# Mutating an antibody Fv against a YCII-related domain

The starting design is an antibody Fv that sits on a helical stretch of a YCII-related domain-containing protein from the Terrabacteria group.

Target: MKYLFLLYGTPLDEQSAEEQRETYTAYKAANEALAKAGVLIDCAPLQPVSASTTVQVRDGETLLTDGPAAEIKEHFGGYTLVECADLDEALRWAALMPAANGGSVEVRPLVPVEVPA

Starting design: VH: DVQLQESGPSLVKPSQTLSLTCSVTGDSITSYAWSWIRKFPGNRLEYMGYVNLFGSAYYNPSLKSRISITRDTSKNQYYLDLNSVTTEDTATYYCANDYRDYWGQGTLVTVSA VL: DIVLTQSPATLSVTPGNSVSLSCRASQSVGSRLHWYQQKSHESPRLLIKAASTRASGIPSRFSGSGSGTDFTLSINSVETEDFGMYFCQQGKSKNVTFGGGTKLEIK

Modelled complex:
């Protein structure tokens, strides 16, 4: 079963260089543990929301708006994708993510779908 | 063991752009944030800015309109460009990592007509 | 910006005596205060990170203390190799700042 970890924490543009490296080092260690256990599929940090662009199409017209699509209560900073046996296992892995200590980790099961060729 | 080496001109004329290179060996530049720091005559240190682990830069606000810090991961180098220099930019320029436990040897840049 | 004020500006000491150097921040930096030594014609050298942790290879006669706004670097039994400039630096804010330095010189 695949689970997406949505990682919420302090935005990168609010962190000092020291904090950013400490955060990166902690995520590297957590992701190495997941990889060693064979459950890690993919992970990446995201740039700050200031780098986002929202695209909509209305009546055949493409609309571009700077910023995220929805009001964000917490700072979405990245993701981790795992494959493991069940939700209980996924939650144990999520608790090891640095975001779980100072922020939040939202664990969302994936719906298995086939991607068109 | 990480080593840093500054390179670039030692003399720059007023109004020109000061361009320096920091060459990093012993680790990938993606392992750290990398900064430029300068020491003025009279021993005052100024943090100029950094490029972070992901290639984004932050600049000291006093320099923001004229500074650029960039990197090239394929060459394992990062760079300082300081535009529109004056004699007040005369200093020894250092490259360093984020906790400043690795420093280059420093390069004296004199701005003079 | 966070202003770091170092005192005294100059400290004359006979080798073998102990000294303390002060660094005061204009606002709290928690424990993100670091100490550097710079001798003539050399690059700065990290002595103490995060207020109290000695950097690798730093002799035990160097120690740091403090948190928030008031910090101290102590050198027990100063040796002739210890003379030079000492700087504090805060890493709390993105705009990193240094103190003005304390010159440690031989009496």
């Amino acid at each position: 079963m695949k689970y997406l970890f949505l990682l919420y924490g302090t935005p990168l543009d609010e962190q000092s260089a020291e904090e950013q490296r400490e955060t990166y080092t902690a995520y590297k260690a957590a992701n190495e543990a997941l990889a060693k256990a064979g459950v890690l599929i993919d992970c990446a940090p995201l740039q700050p929301v200031s780098a986002s662009t929202t695209v909509q199409v209305r009546d055949g017209e493409t609309l571009l708006t700077d910023g995220p699509a929805a009001e964000i209560k917490e700072h979405f900073g990245g993701y981790t994708l795992v494959e493991c046996a069940d939700l209980d296992e996924a939650l144990r892995w999520a608790a090891l993510m640095p975001a779980a200590n100072g922020g939040s980790v939202e664990v969302r099961p994936l719906v298995p779908v086939e991607v068109p060729a | 063991d990480v080593q840093l080496q500054e390179s670039g001109p030692s003399l720059v004329k007023p109004s020109q752009t000061l361009s320096l290179t920091c060459s990093v060996t012993g680790d990938s530049i993606t392992s750290y944030a990398w900064s430029w720091i300068r020491k003025f005559p009279g021993n005052r240190l100024e943090y100029m800015g950094y490029v972070n682990l992901f290639g984004s830069a932050y600049y000291n606000p006093s320099l923001k309109s004229r500074i650029s810090i960039t990197r090239d991961t394929s060459k394992n180098q990062y760079y300082l460009d300081l535009n529109s220099v004056t004699t007040e930019d005369t200093a020894t320029y250092y490259c360093a990592n984020d906790y400043r436990d690795y420093w280059g040897q420093g390069t004296l840049v004199t701005v003079s007509a | 910006d966070i202003v770091l004020t170092q005192s005294p500006a100059t400290l004359s000491v006979t080798p073998g005596n102990s000294v303390s150097l002060s660094c005061r921040a204009s606002q709290s930096v928690g424990s993100r205060l670091h100490w550097y030594q710079q001798k003539s014609h050399e690059s700065p050298r990290l002595l103490i990170k995060a207020a109290s942790t000695r950097a690798s290879g730093i002799p035990s006669r160097f120690s740091g203390s403090g948190s928030g706004t008031d910090f101290t670097l102590s050198i027990n039994s100063v040796e002739t190799e210890d003379f030079g400039m000492y700087f504090c630096q805060q890493g709390k804010s993105k705009n990193v700042t240094f103190g003005g330095g304390t010159k440690l010189e031989i009496k």

Numbering runs sequentially along each chain. Antibody residues carry a VH or VL label, and unlabelled residues belong to the target.

The helix presents A17, E18, R21, E22 and Y24. VL R32 forms salt bridges with both glutamates, while VL H34 and VH R100 also engage E18, and VH D98 pairs with R21. CDR-H2 lies against A17 and Y24 and reaches over to L12 and the strand residue P45. CDR-L3 meets D13, Q15 and S16.

All structures and outcomes here are computed rather than measured, with changes in binding judged by how a structure prediction model rates each interface. Every variant is built on the incumbent, the best design so far, and compared with it.

## VH Y50M and VH N52F

In CDR-H2, VH Y50 packs against A17 and VH N52 only grazes Q20. With methionine and phenylalanine in their places, the variant ranks about level with the incumbent and is not kept.

VH M50 still covers A17, VH F52 lies against A17 and Q20, and VH L53 picks up R21. The extra packing brings no predicted advantage.

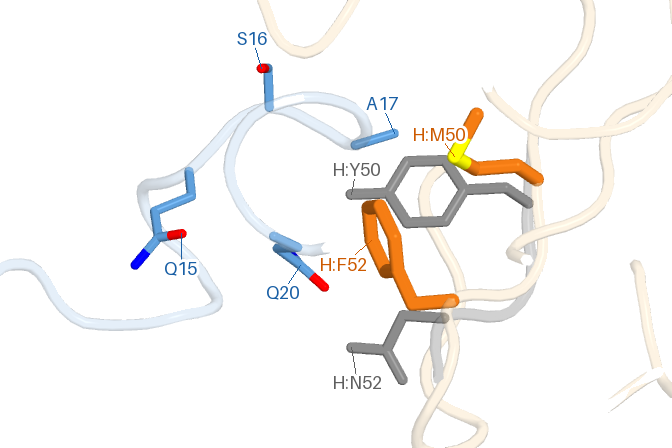
VH Y50M and VH N52F near Q15, S16, A17 and Q20, with old side chains in gray, new ones in orange and target residues in blue. Each close-up shows one of several predicted models, with close polar atoms joined by dashes; a bond that most other predictions lack is treated as absent in the text.

## VL R32N and VL G91H

VL R32N removes the charge that pairs with E18 and E22. VL G91H adds a ring where the backbone hydrogen-bonds to S16. The modelled interaction gets far weaker.

The model cannot place this variant reliably, so there are no new contacts to read. Lost charge pairing and crowding at the glycine are both plausible causes.

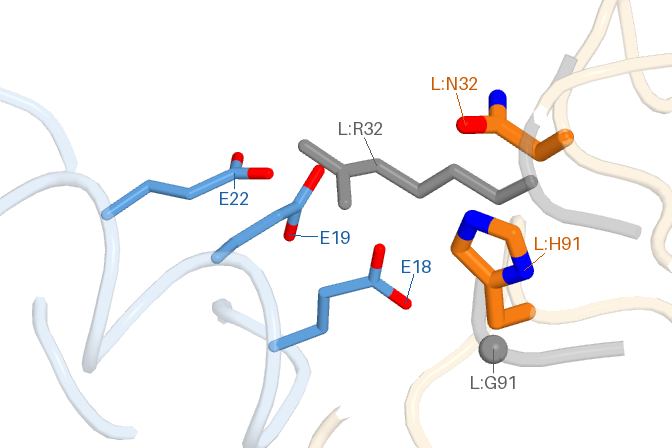
VL G91H and VL R32N with E18, E19 and E22.

## VH Y32G

VH Y32, in CDR-H1, rests against R21, and this mutation removes its side chain. The variant scores below the incumbent.

Glycine makes no lasting contact with the target. The ring probably provides a useful surface for the long arginine side chain, and glycine may also loosen the loop.

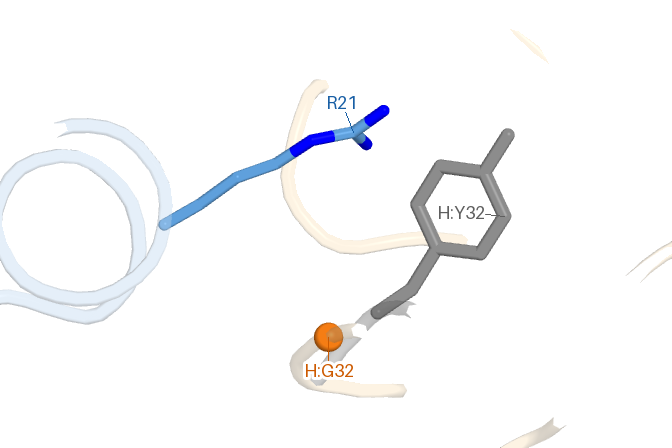
VH Y32G beside R21.

## VH L53S and VH Y99V

VH L53 packs against Y24, while VH Y99 in CDR-H3 lies on E18 and hydrogen-bonds to E22. Shrinking both has a roughly neutral predicted effect, and the incumbent stays.

VH S53 loses contact, and the bond from VL G91 to S16 disappears. However, VH V99 meets R21, VH Y32 reaches Y24 and VH F54 touches P48. These gains may offset the losses.

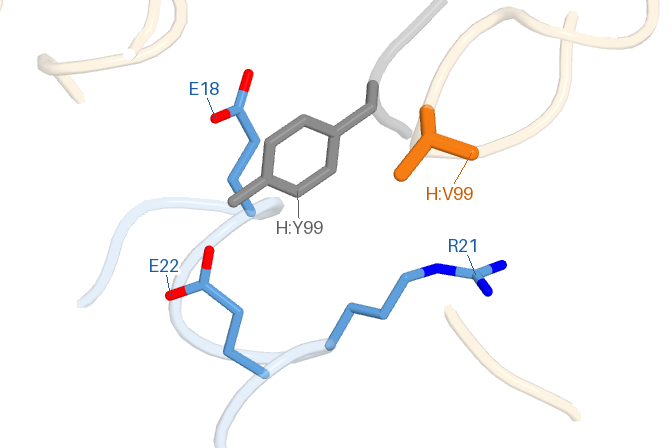
VH Y99V with E18, R21 and E22.

## VL R32K and VL H34Y

Both CDR-L1 residues face E18: VL R32 bridges it and E22, and VL H34 packs against it and forms a hydrogen bond. Substituting lysine and tyrosine is expected to reduce affinity sharply.

No dependable binding pose emerges, even though the positive charge is retained. Lysine may fail to span the glutamates as arginine does, or tyrosine may be too large beside E18.

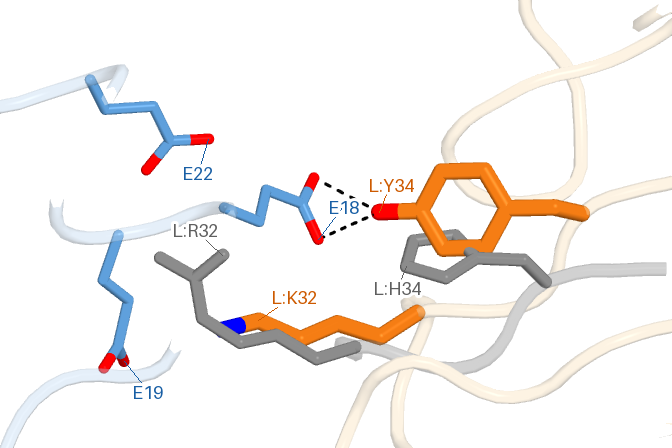
VL R32K and VL H34Y with E18, E19 and E22.

## VH Y50P and VL S93Y

Proline replaces VH Y50, which covers A17, and tyrosine replaces VL S93, which just brushes S16. This variant ranks worse.

Its position on the target is uncertain. Proline could distort the backbone at the base of CDR-H2, but the added bulk in CDR-L3 could also be responsible.

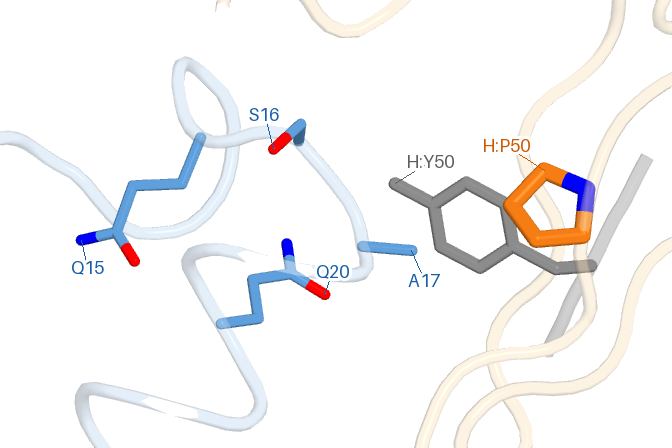
VH Y50P near Q15, S16, A17 and Q20.

## VH Y99A and VL G91K

VH Y99A trims away the ring that contacts E18 and E22, and VL G91K puts a long, charged side chain on the residue bonded to S16. The pair scores far below the incumbent.

The model again settles on no clear pose. Since valine at VH 99 was tolerated in an earlier pair, suspicion leans toward the lysine, though alanine may simply be too small.

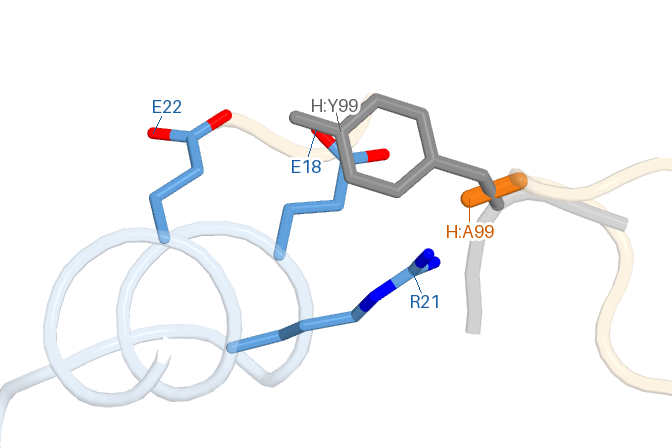
VH Y99A with E18, R21 and E22, the variant overlaid on the earlier design's pose.

## VH A33V and VH L53F

VH A33 scarcely reaches A17, and VH L53 contacts Y24. Both become larger hydrophobic residues. The modelled interaction gets stronger, and this variant becomes the incumbent.

VH V33 now packs against A17, and VH F53 spreads across Q20, R21 and Y24. Both appear to fill space along the helix, although this comparison cannot divide the credit.

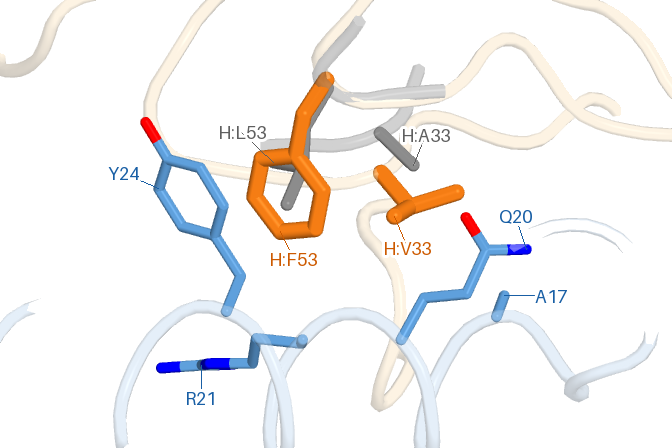
VH L53F and VH A33V with A17, Q20, R21 and Y24.

## VH V33A and VL G91S

VH V33, now resting on A17, returns to alanine, while VL G91, the backbone partner of S16, becomes serine. The predicted effect is strongly negative.

There is no trustworthy pose to inspect. Lost packing at A17 may contribute, and even a small side chain may be unwelcome at VL 91.

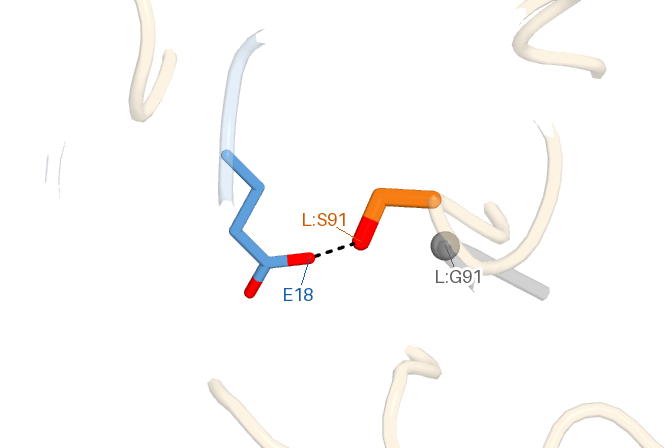
VL G91S beside E18.

## VH R100L

VH R100 forms a salt bridge from CDR-H3 to E18, which leucine cannot do. The variant ranks better and takes over as the incumbent.

VH L100 has no consistent contact with the target, so the contacts do not explain the gain. Perhaps E18 is already well served by VL R32 and VL H34, and leucine better supports the loop.

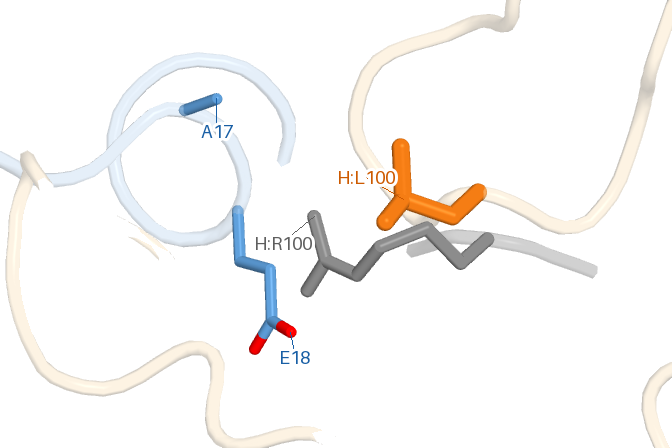
VH R100L near A17 and E18.

## VH V33A

This time the valine against A17 reverts to alanine alone. The mutation is expected to reduce affinity.

VH A33 no longer holds contact with the target. VH Y99 also lets go of E22, and VL H34 stops packing on E18. The valine therefore earns its place, possibly by helping to seat the helix against the neighbouring loops.

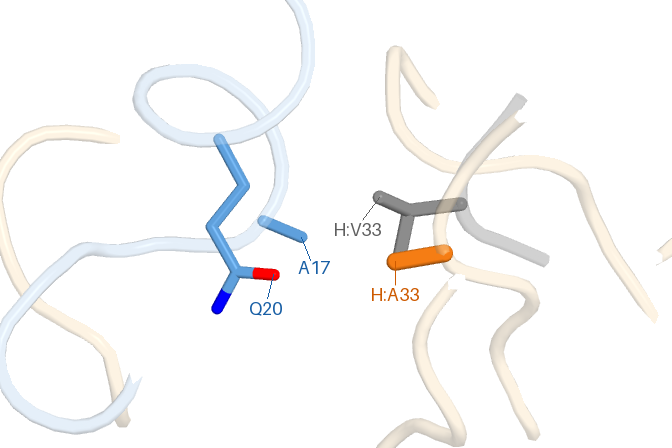
VH V33A with A17 and Q20.

## VH F53L and VH D98Y

VH F53, lying across Q20, R21 and Y24, reverts to leucine. Tyrosine replaces VH D98, which packs against A17 and R21 and forms a salt bridge with the latter. The variant ranks far worse.

VH L53 only skims L12, and VH Y98 hardly meets A17 or R21. VH F54 gains L46 and Q47, but VH V33 loses A17 and VL G91 loses S16. Replacing a compact counter-charge with a bulky ring probably unsettles the helix, with the reversion perhaps adding to the cost.

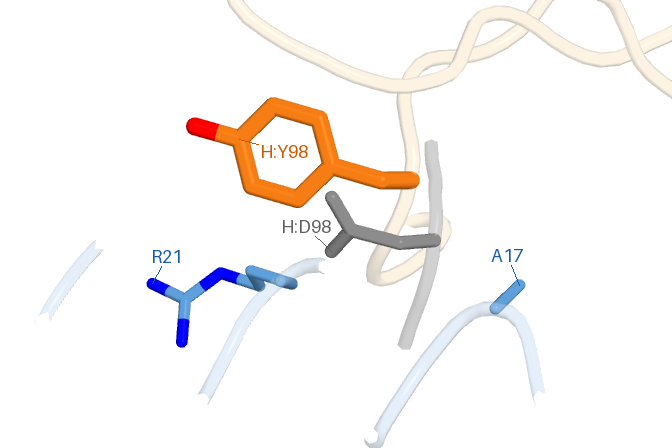
VH D98Y with A17 and R21.

## VH V33A and VL V96L

The VH V33 that contacts A17 again becomes alanine, alongside leucine at VL V96, a CDR-L3 residue with no regular target contact. The modelled interaction gets weaker.

VL L96 does not engage the target either. VH A33 does touch A17 here, yet VH Y99 again loses its hydrogen bond to E22. This suggests that valine's benefit goes beyond simply touching A17.

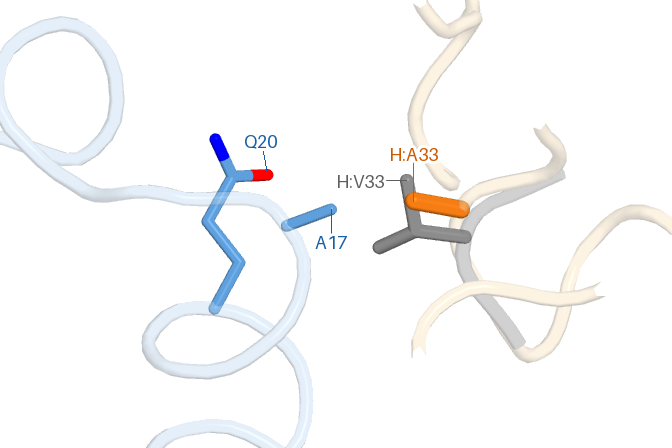
VH V33A near A17 and Q20.

## VH N52Q

In the incumbent, VH N52 hydrogen-bonds to Q20. Glutamine offers the same amide on a longer arm. The predicted effect is negative.

VH Q52 loses the bond and only grazes L12 and Q20. VH F53 leaves Q20 and R21, while VH S31 and VH Y32 gain Y24. Phenylalanine was tolerated here in an earlier pair, so the likely problem is a misplaced amide rather than size alone.

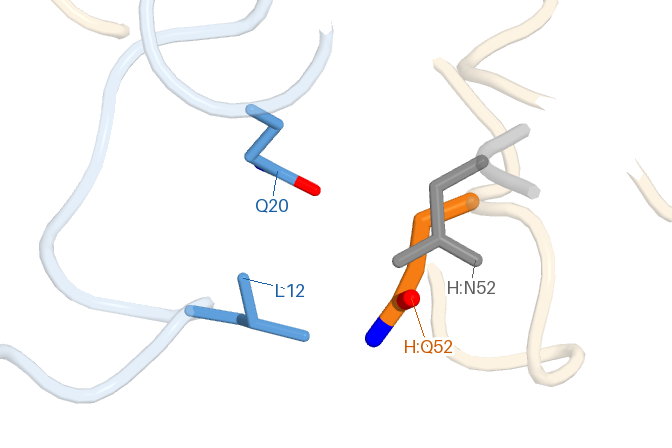
VH N52Q with L12 and Q20.

## VH F54I and VL G30S

VH F54 packs against L12 and P45, whereas VL G30 in CDR-L1 makes no stable target contact. With isoleucine and serine, the variant scores above the incumbent and replaces it.

VH I54 keeps L12 and P45 and adds both packing and a backbone hydrogen bond with Q47. VH S31 and VH Y32 engage Y24, while VH F53 shifts off Q20 and R21. The smaller, branched side chain may let CDR-H2 approach the Q47 loop. VL S30 stays off the target, though an indirect contribution cannot be excluded.

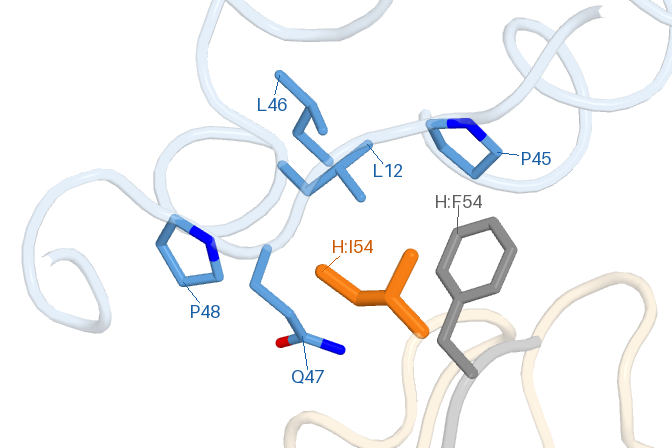
VH F54I with L12, P45, L46, Q47 and P48.

## VL G91P

VL G91 hydrogen-bonds to S16 through its backbone, and proline restricts that backbone. The variant ranks worse.

VL P91 packs against E18, but the S16 bond is gone and VL H34 loses its own packing on E18. Since an earlier variant lost that bond at no net cost, tight space or a need for glycine's flexibility better explains the pattern at this position.

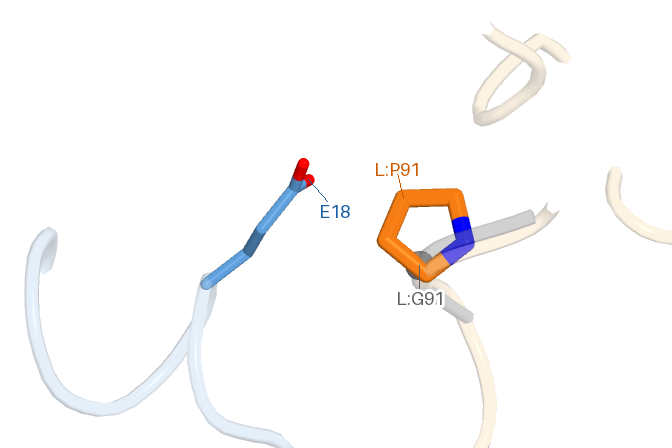
VL G91P beside E18.

## VH F53H and VL R32Y

VH F53 now sits against L12, Y24 and P45, and VL R32 still bridges E18 and E22. Changing them to histidine and tyrosine is expected to reduce affinity greatly.

VH H53 keeps the same partners, though VH S31 loses its hydrogen bond to Y24. VL Y32 packs against both glutamates and hydrogen-bonds to E22, but cannot form salt bridges. The missing charge is the likelier cause, although histidine's polarity may also count.

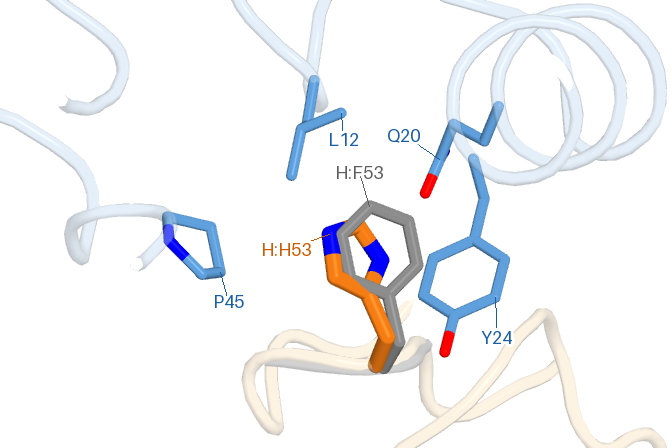
VH F53H with L12, Q20, Y24 and P45.

## The final design

The best design carries VH A33V, VH L53F, VH F54I, VH R100L and VL G30S. It ranks far better than the start, and its interface is predicted with confidence.

Final design: VH: DVQLQESGPSLVKPSQTLSLTCSVTGDSITSYVWSWIRKFPGNRLEYMGYVNFIGSAYYNPSLKSRISITRDTSKNQYYLDLNSVTTEDTATYYCANDYLDYWGQGTLVTVSA VL: DIVLTQSPATLSVTPGNSVSLSCRASQSVSSRLHWYQQKSHESPRLLIKAASTRASGIPSRFSGSGSGTDFTLSINSVETEDFGMYFCQQGKSKNVTFGGGTKLEIK

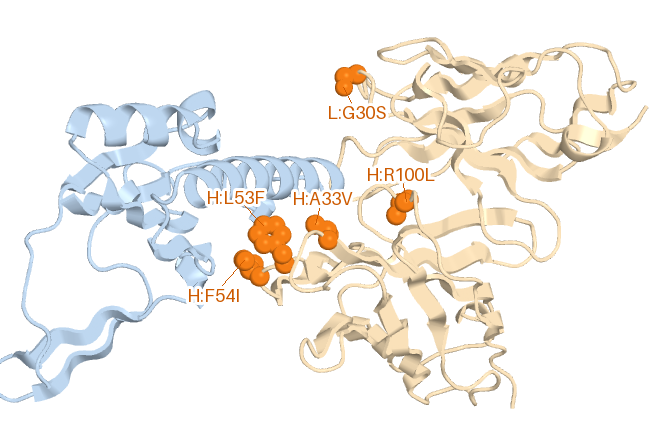
The final complex, with the target in pale blue, the binder in pale orange and side chains that differ from the start as orange spheres.

## What this target wants from a binder

The predictions favor well-placed charges along the helix: arginine at VL 32 for E18 and E22, histidine at VL 34 for E18, and aspartate at VH 98 for R21. Replacing any of these ranks far worse, though always in company with another mutation. Not every salt bridge helps, since leucine outranks arginine at VH 100.

Around those charges, the model prefers fitted packing: valine at VH 33 on A17, tyrosine at VH 32 against R21 and Y24, and phenylalanine and isoleucine at VH 53 and VH 54 over the patch formed by L12, Y24 and P45. Asparagine at VH 52 has the reach to suit Q20.

The changes the predictions discourage are shrinking VH 32 or VH 33, lengthening the amide at VH 52, and replacing the glycine at VL 91, where every variant tried scores below its incumbent.